# Fitting a nanobody to HECTD4

A methionine on a helix of human HECTD4, a probable E3 ubiquitin-protein ligase, sits at the center of this binding site. Side chains from all three of the starting nanobody's binding loops (CDRs) gather around it.

The target sequence: SGGDPTYAFNIRFTGEEVHGTSGSFRHFLWQVCKELQSSSLSLLLLCPSSAVNKNKGKYILTPSPITYGEEQLLHFLGQLLGIAIRADVPLPLDLLPSFWKTLVGEPLDPEQDLQEADILTYNYVKKFESINDETELEALCAEIASQHLATESPDSPNKPCCRFTYLTMTGEEVELCSRGRHILVAWENKDIYAAAIRSLRLRELQNVECVTAVRAGLGSIIPLQLLTMLSPLEMELRTCGLPYINLEFLKAHTMYQVGLMETDQHIEFFWGALEMFTQEELCKFIKFACNQERIPFTCPCKDGGPDTAHVPPYPMKIAPPDGTAGSPDSRYIRVETCMFMIKLPQYSSLEIMLEKLRCAIHYREDPLSG

The starting nanobody: ELQLVESGGGLVQAGGSLTVSCAASGFTFKSNWMGWSRQAPGKERELVASISTNGRTYYADTVKGRFTISRDNAKNTLYLQMNSLKPEDTAMYYCAKGTYEIFTGPDYWGQGTQVTVSG

Folding the sequences together gives this model.
Amino acid sequence: SGGDPTYAFNIRFTGEEVHGTSGSFRHFLWQVCKELQSSSLSLLLLCPSSAVNKNKGKYILTPSPITYGEEQLLHFLGQLLGIAIRADVPLPLDLLPSFWKTLVGEPLDPEQDLQEADILTYNYVKKFESINDETELEALCAEIASQHLATESPDSPNKPCCRFTYLTMTGEEVELCSRGRHILVAWENKDIYAAAIRSLRLRELQNVECVTAVRAGLGSIIPLQLLTMLSPLEMELRTCGLPYINLEFLKAHTMYQVGLMETDQHIEFFWGALEMFTQEELCKFIKFACNQERIPFTCPCKDGGPDTAHVPPYPMKIAPPDGTAGSPDSRYIRVETCMFMIKLPQYSSLEIMLEKLRCAIHYREDPLSG
Amino acid sequence: ELQLVESGGGLVQAGGSLTVSCAASGFTFKSNWMGWSRQAPGKERELVASISTNGRTYYADTVKGRFTISRDNAKNTLYLQMNSLKPEDTAMYYCAKGTYEIFTGPDYWGQGTQVTVSG
Repeated sequence: SGGDPTYAFNIRFTGEEVHGTSGSFRHFLWQVCKELQSSSLSLLLLCPSSAVNKNKGKYILTPSPITYGEEQLLHFLGQLLGIAIRADVPLPLDLLPSFWKTLVGEPLDPEQDLQEADILTYNYVKKFESINDETELEALCAEIASQHLATESPDSPNKPCCRFTYLTMTGEEVELCSRGRHILVAWENKDIYAAAIRSLRLRELQNVECVTAVRAGLGSIIPLQLLTMLSPLEMELRTCGLPYINLEFLKAHTMYQVGLMETDQHIEFFWGALEMFTQEELCKFIKFACNQERIPFTCPCKDGGPDTAHVPPYPMKIAPPDGTAGSPDSRYIRVETCMFMIKLPQYSSLEIMLEKLRCAIHYREDPLSG
Repeated sequence: ELQLVESGGGLVQAGGSLTVSCAASGFTFKSNWMGWSRQAPGKERELVASISTNGRTYYADTVKGRFTISRDNAKNTLYLQMNSLKPEDTAMYYCAKGTYEIFTGPDYWGQGTQVTVSG
């Protein structure tokens, strides 16, 4: 049942004998999320558009029949989403917007969500929908047939290019209607064909069976019926944080240890260097500094006023380096990831700061080994 | 002083319509989710409808399609439009104030307004 595994899981987190570090908990969640998004588990599938560099690295729930074991793992995923909300620890999950829509119960958009998930199928369907006469259809079907002829007999009258079949997102050929393998796409049925492909993909994205399992796990942690009060974006933000690093937010919530001021020259160099970072580099910086890929999102409506301003549970801290030997410019940046603390040398220029920060994020050692 | 004052209750025939309202004071109305709970004699209090700070709504299955919650942040007023009323809707209706966190439930209720559906 969800209660016993959830209770045991929560006890393990709170009763873990790794004393004095919240970093161990964050590292554990990071590893679990990496495994969920790995090829060793079949629960998540890279969206088909990622193969053509659209929505690169975004996942959906694998749209296939699930086993009991997979159902349990999807239930566990739902529990993780709930735990992320209650603990204010963002999960590094890269899920497509259609997942968040189905999770909170918002309808899928048959144009936008299809295009975002599978641009190739979207374009294919649009070609058939845009045809205005039978000659154009015959030309399109001939073009499609020629792309398949390398594997077919040239004399076959039953060349299988435009039949009522299509590949699922997992690569399985399925019939779009009863006896679809024996029905050719023709002028009189082309719109039915296009609609059937569109319907197949939308059913795969809706993925009712898998989403039901995830919602069951989530419901064991939070009152599921209230999800209608959240937009899909709000749900993603509360569980996974922003997929991009908001530098202004990070700067506003950074604390400076004794002897440092936000206006110190090397602190200005630090922020100046981060302003030159790409989002990929900023994510690597956060991983270097606190062993997670995202910072918690603070919802603008959360506190209602300034005297209840939210402070992130793990604010970044900047401190002077240990010791004073040698030139600051010869030192390396050190971190205490469990405290989100950066021991920053007083580098003499923006160029040196930028060089040292880029070195740290590309060649960082494992915090536990380092 | 925090206050929620309900009004608009009364007797109505089955199939009829009624609007109840809630005047709020003593807190930042627009920064809190708001809702309506009801309690029939001998039954537990039930969250009937709620509305987030951004206008997204929840409705209990027993009222979905018949009830509409709305808020006017300029007037600090919450509304519940009840259509196609049934005798089962007879209850004391309470205005409920939430916080930012919708998963912890309301933290304050008004005195309520009685809605009675005859027939």

That methionine is Met229. Numbering runs sequentially along each chain, without an antibody scheme. All structures and binding effects here are computed, not measured. Each mutant is made from, and compared with, the best design so far: the incumbent.

## Y58L

Can leucine replace the binder's Tyr58, which rests against target Gln225, Leu226 and Met229 from CDR2? Predicted affinity holds steady, and the incumbent stays. Leu58 keeps those contacts in a shifted pose, suggesting that a nonpolar side chain suffices without a ring.

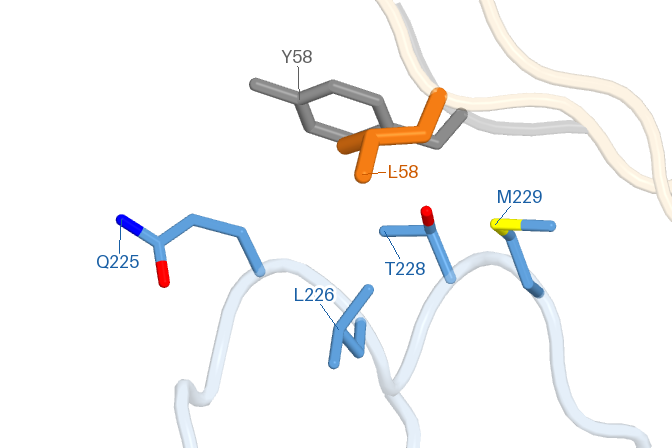
Y58L, with the old side chain gray, the new one orange, and target Gln225, Leu226, Thr228 and Met229 blue. Here and below, any dashes link polar atoms that lie close in one sampled model; the description keeps to bonds found in a majority of the models.

## E101S

In CDR3, Glu101 forms a salt bridge with target Arg238. What does serine do there? Predicted affinity hardly moves, so glutamate remains. Ser101 only grazes Arg238, though new contacts elsewhere may offset the lost bridge.

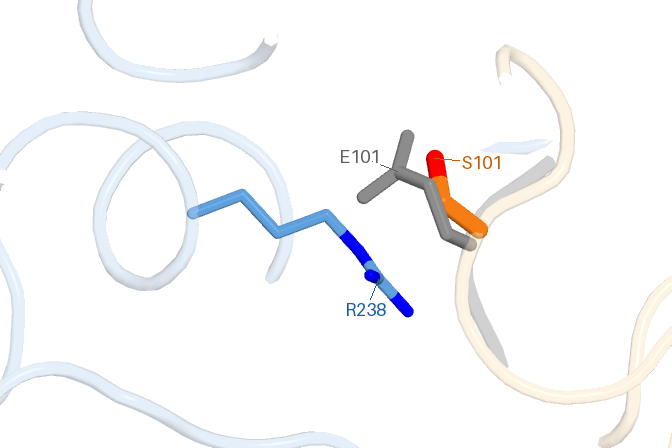
E101S beside target Arg238.

## E101D

What if Glu101 becomes aspartate, offering target Arg238 the same charge on a shorter arm? Predicted affinity rises, and this mutant becomes the incumbent. The salt bridge persists while the pose shifts. Aspartate may seat the loop better, but the contacts alone do not explain the gain.

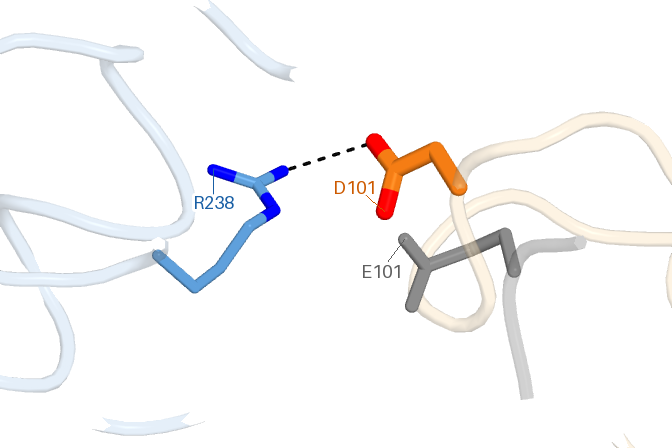
E101D with target Arg238.

## R56W

CDR2's Arg56 pairs with target Glu106 and lies along Met229, Leu230 and Ser231. Can tryptophan take its place? Predicted affinity falls sharply, and arginine stays. No reliable pose emerges, plausibly because a bulky neutral ring matches neither arginine's charge nor its slender shape.

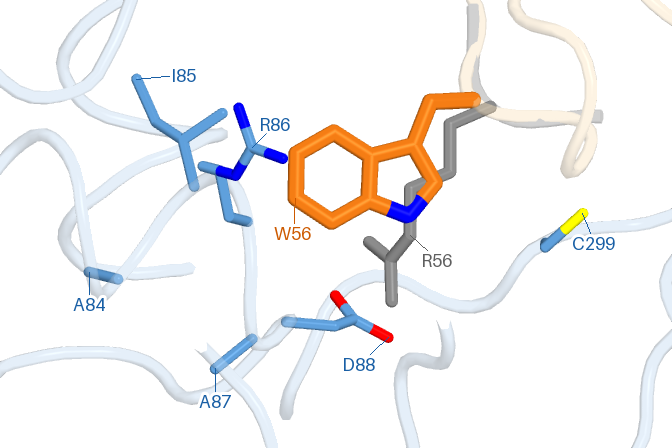
R56W with target Ala84 through Asp88 and Cys299.

## S50W

The binder's Ser50, also in CDR2, touches target Met229. How does tryptophan fare here? The mutant is dropped after a large fall in predicted affinity. The nanobody cannot be placed with confidence, and crowding against the methionine is a likely cause.

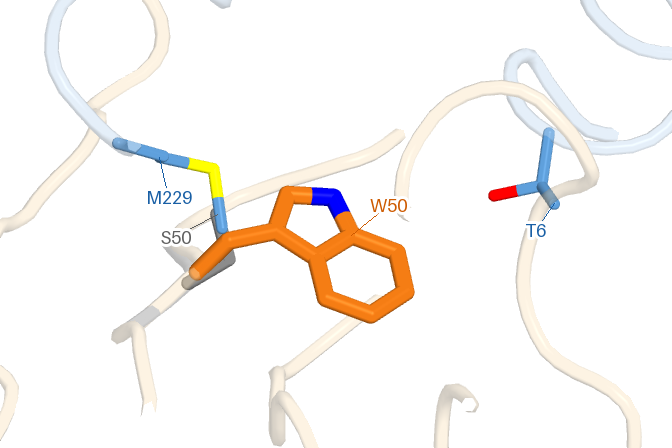
S50W with target Thr6 and Met229.

## S50A

And if alanine replaces Ser50 against target Met229? Predicted affinity rises, so S50A joins E101D in the incumbent. Ala50 still meets Met229, while a shifted pose brings binder Trp33 and Leu47 onto target Phe9. Shedding a hydroxyl while staying small probably suits the greasy methionine.

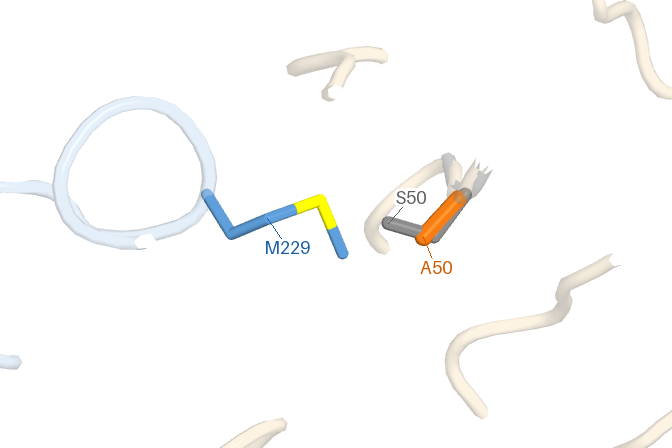
S50A next to target Met229.

## Y58D

The binder's Tyr58 now touches target Pro5 as well as Gln225, Leu226 and Met229. Does aspartate suit this patch? Predicted affinity falls steeply, leaving tyrosine in place. Asp58 hydrogen-bonds to target Thr228 but keeps only Met229 of its old partners, and binder Thr57 loses its backbone hydrogen bond to Thr228. A short, charged group is probably poor cover for this largely nonpolar surface.

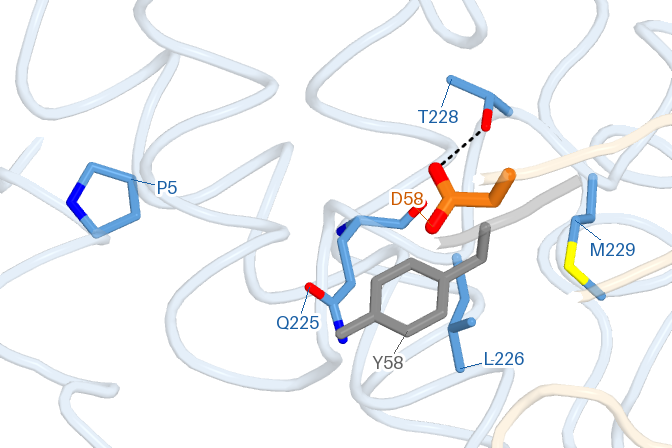
Y58D among target Pro5, Gln225, Leu226, Thr228 and Met229.

## D101Q

What happens when the binder's Asp101, salt-bridged to target Arg238, becomes neutral glutamine? Predicted affinity is about level, and aspartate is retained. Gln101 hydrogen-bonds to the backbone of target Ile85, while neighboring Tyr100 bonds to target Asp88 and Arg238. These interactions may compensate for the missing bridge.

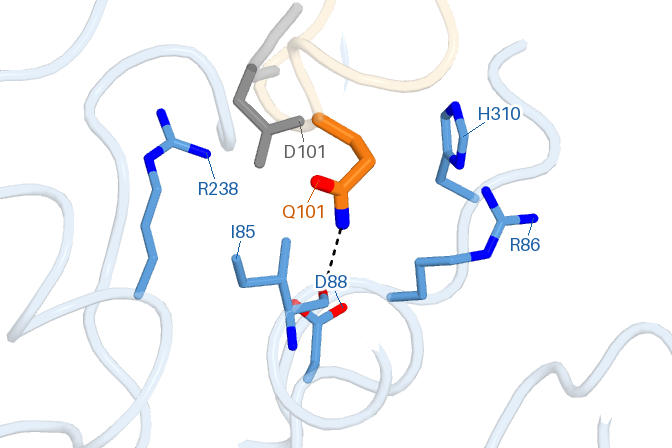
D101Q with target Ile85, Asp88 and Arg238.

## N54Q

CDR2's Asn54 starts out hydrogen-bonded to target Glu234 but only brushes it in the incumbent. Does the longer glutamine make a difference? Predicted affinity is essentially unchanged, and the incumbent stands. Gln54 finds no lasting partner, so its extra reach seems to go unused.

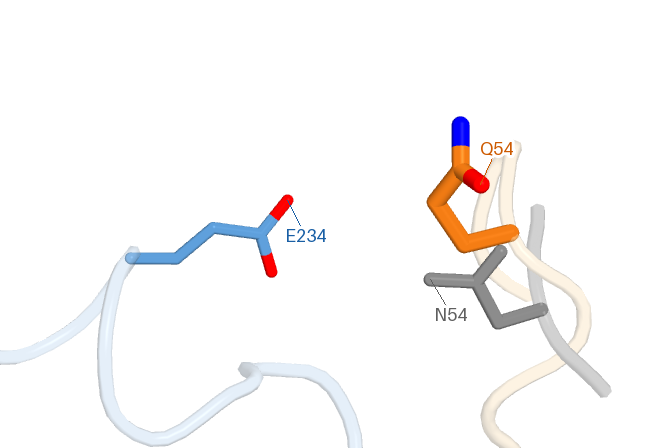
N54Q and target Glu234.

## N54K

What about lysine, which puts a positive charge where Asn54 skims the target's acidic Glu234? The mutation leaves predicted affinity about the same and is not kept. Lys54 makes only glancing contact, apparently too loose for a salt bridge.

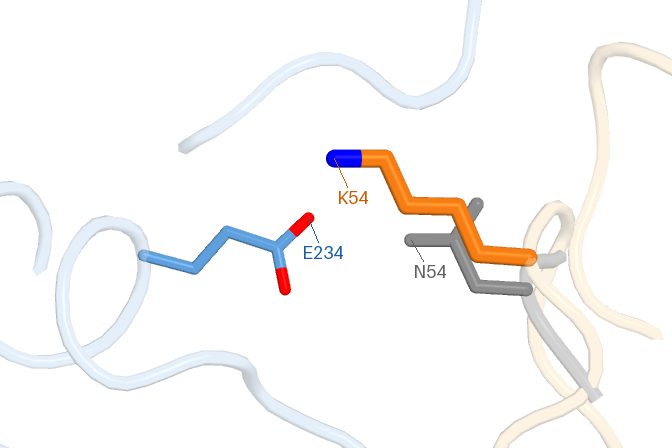
N54K near target Glu234.

## N54R

How does arginine compare with Asn54 at the fringe of target Glu234? Predicted affinity rises slightly, and N54R is carried forward. Arg54 lightly touches Glu234 and Gly304 on the target. Such faint contacts offer little explanation, and the lysine result argues against charge alone.

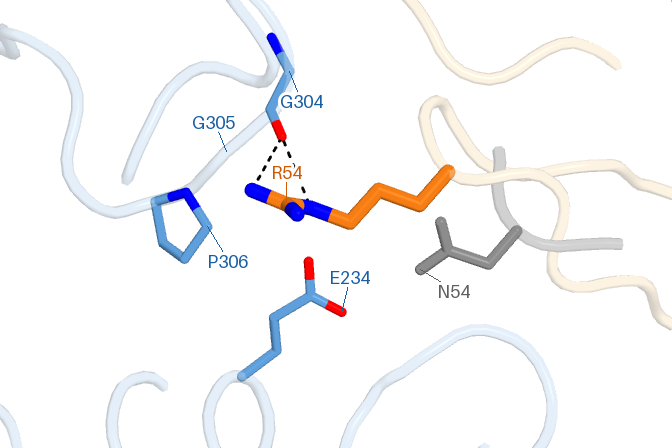
N54R with target Glu234, Gly304, Gly305 and Pro306.

## P106Y

Pro106 in CDR3 leans on target Phe9. Would tyrosine suit that aromatic neighbor? Predicted affinity falls a long way, so proline stays. Tyr106 meets target Thr6 instead, and binder Ile102 and Phe103 both come off target Leu226. Proline's compact, rigid ring may help hold the loop in position.

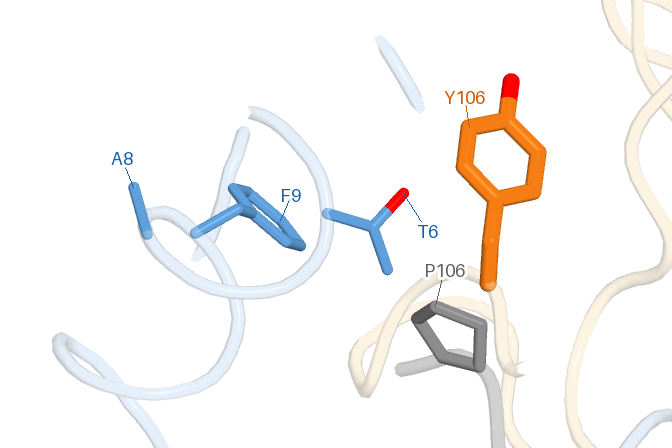
P106Y alongside target Thr6, Ala8 and Phe9.

## R56S

Can a small serine stand in for the binder's Arg56, which bridges to target Glu106 and covers Met229 through Ser231? Predicted affinity probably falls, and the incumbent is kept. Ser56 touches target Thr228 and hydrogen-bonds to its backbone, which may not repay the lost salt bridge and packing.

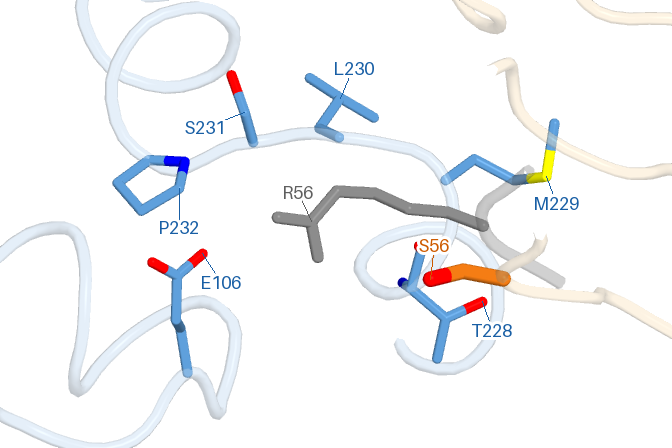
R56S with target Glu106 and Thr228 through Pro232.

## Y58W

What does tryptophan do in place of Tyr58, over target Gln225, Leu226 and Met229? Predicted affinity falls, and tyrosine remains. Trp58 loses Leu226, and binder Leu47 and Pro106 leave target Phe9 as the pose shifts. The larger ring probably fits this patch less neatly than tyrosine or leucine.

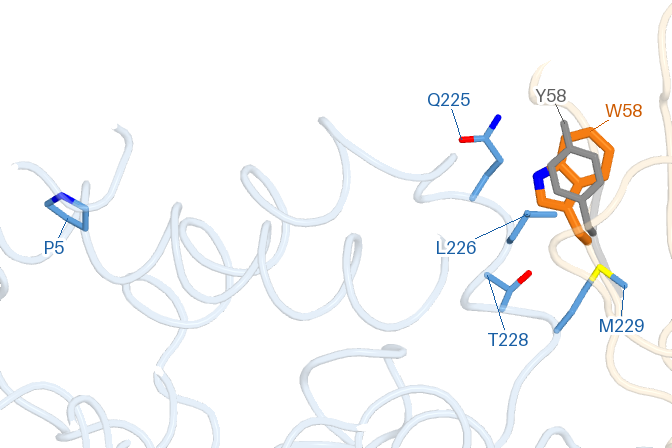
Y58W among target Pro5, Gln225, Leu226, Thr228 and Met229.

## S50A, N54R and E101D together

The best design carries these three mutations. Its predicted affinity is far above that of the start, and its interface is modelled with moderate confidence.

Its sequence: ELQLVESGGGLVQAGGSLTVSCAASGFTFKSNWMGWSRQAPGKERELVAAISTRGRTYYADTVKGRFTISRDNAKNTLYLQMNSLKPEDTAMYYCAKGTYDIFTGPDYWGQGTQVTVSG

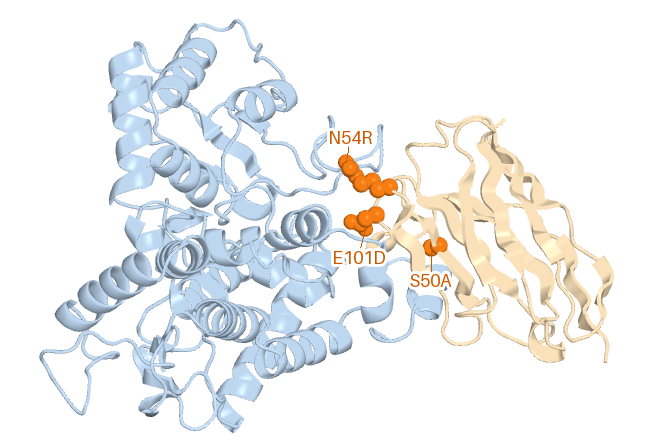
The final complex, with the target pale blue, the binder pale orange, and the S50A, N54R and E101D side chains as orange spheres.

## What HECTD4 wants from a binder

The predictions favor well-sized nonpolar groups around target Met229: a small alanine at binder position 50, and tyrosine or leucine at 58. They also favor arginine at 56, which combines packing with a salt bridge to target Glu106.

In CDR3, Ile102 and Phe103 cover the hydrophobic surface around target Leu226, though neither is varied here, and Pro106 sits against target Phe9. Aspartate is preferred over glutamate at 101, yet neutral polar residues are tolerated. Position 54 is forgiving, with a slight edge for arginine.

The choices predicted to weaken binding are tryptophan at 50, 56 or 58, aspartate at 58, tyrosine at 106, and probably serine at 56.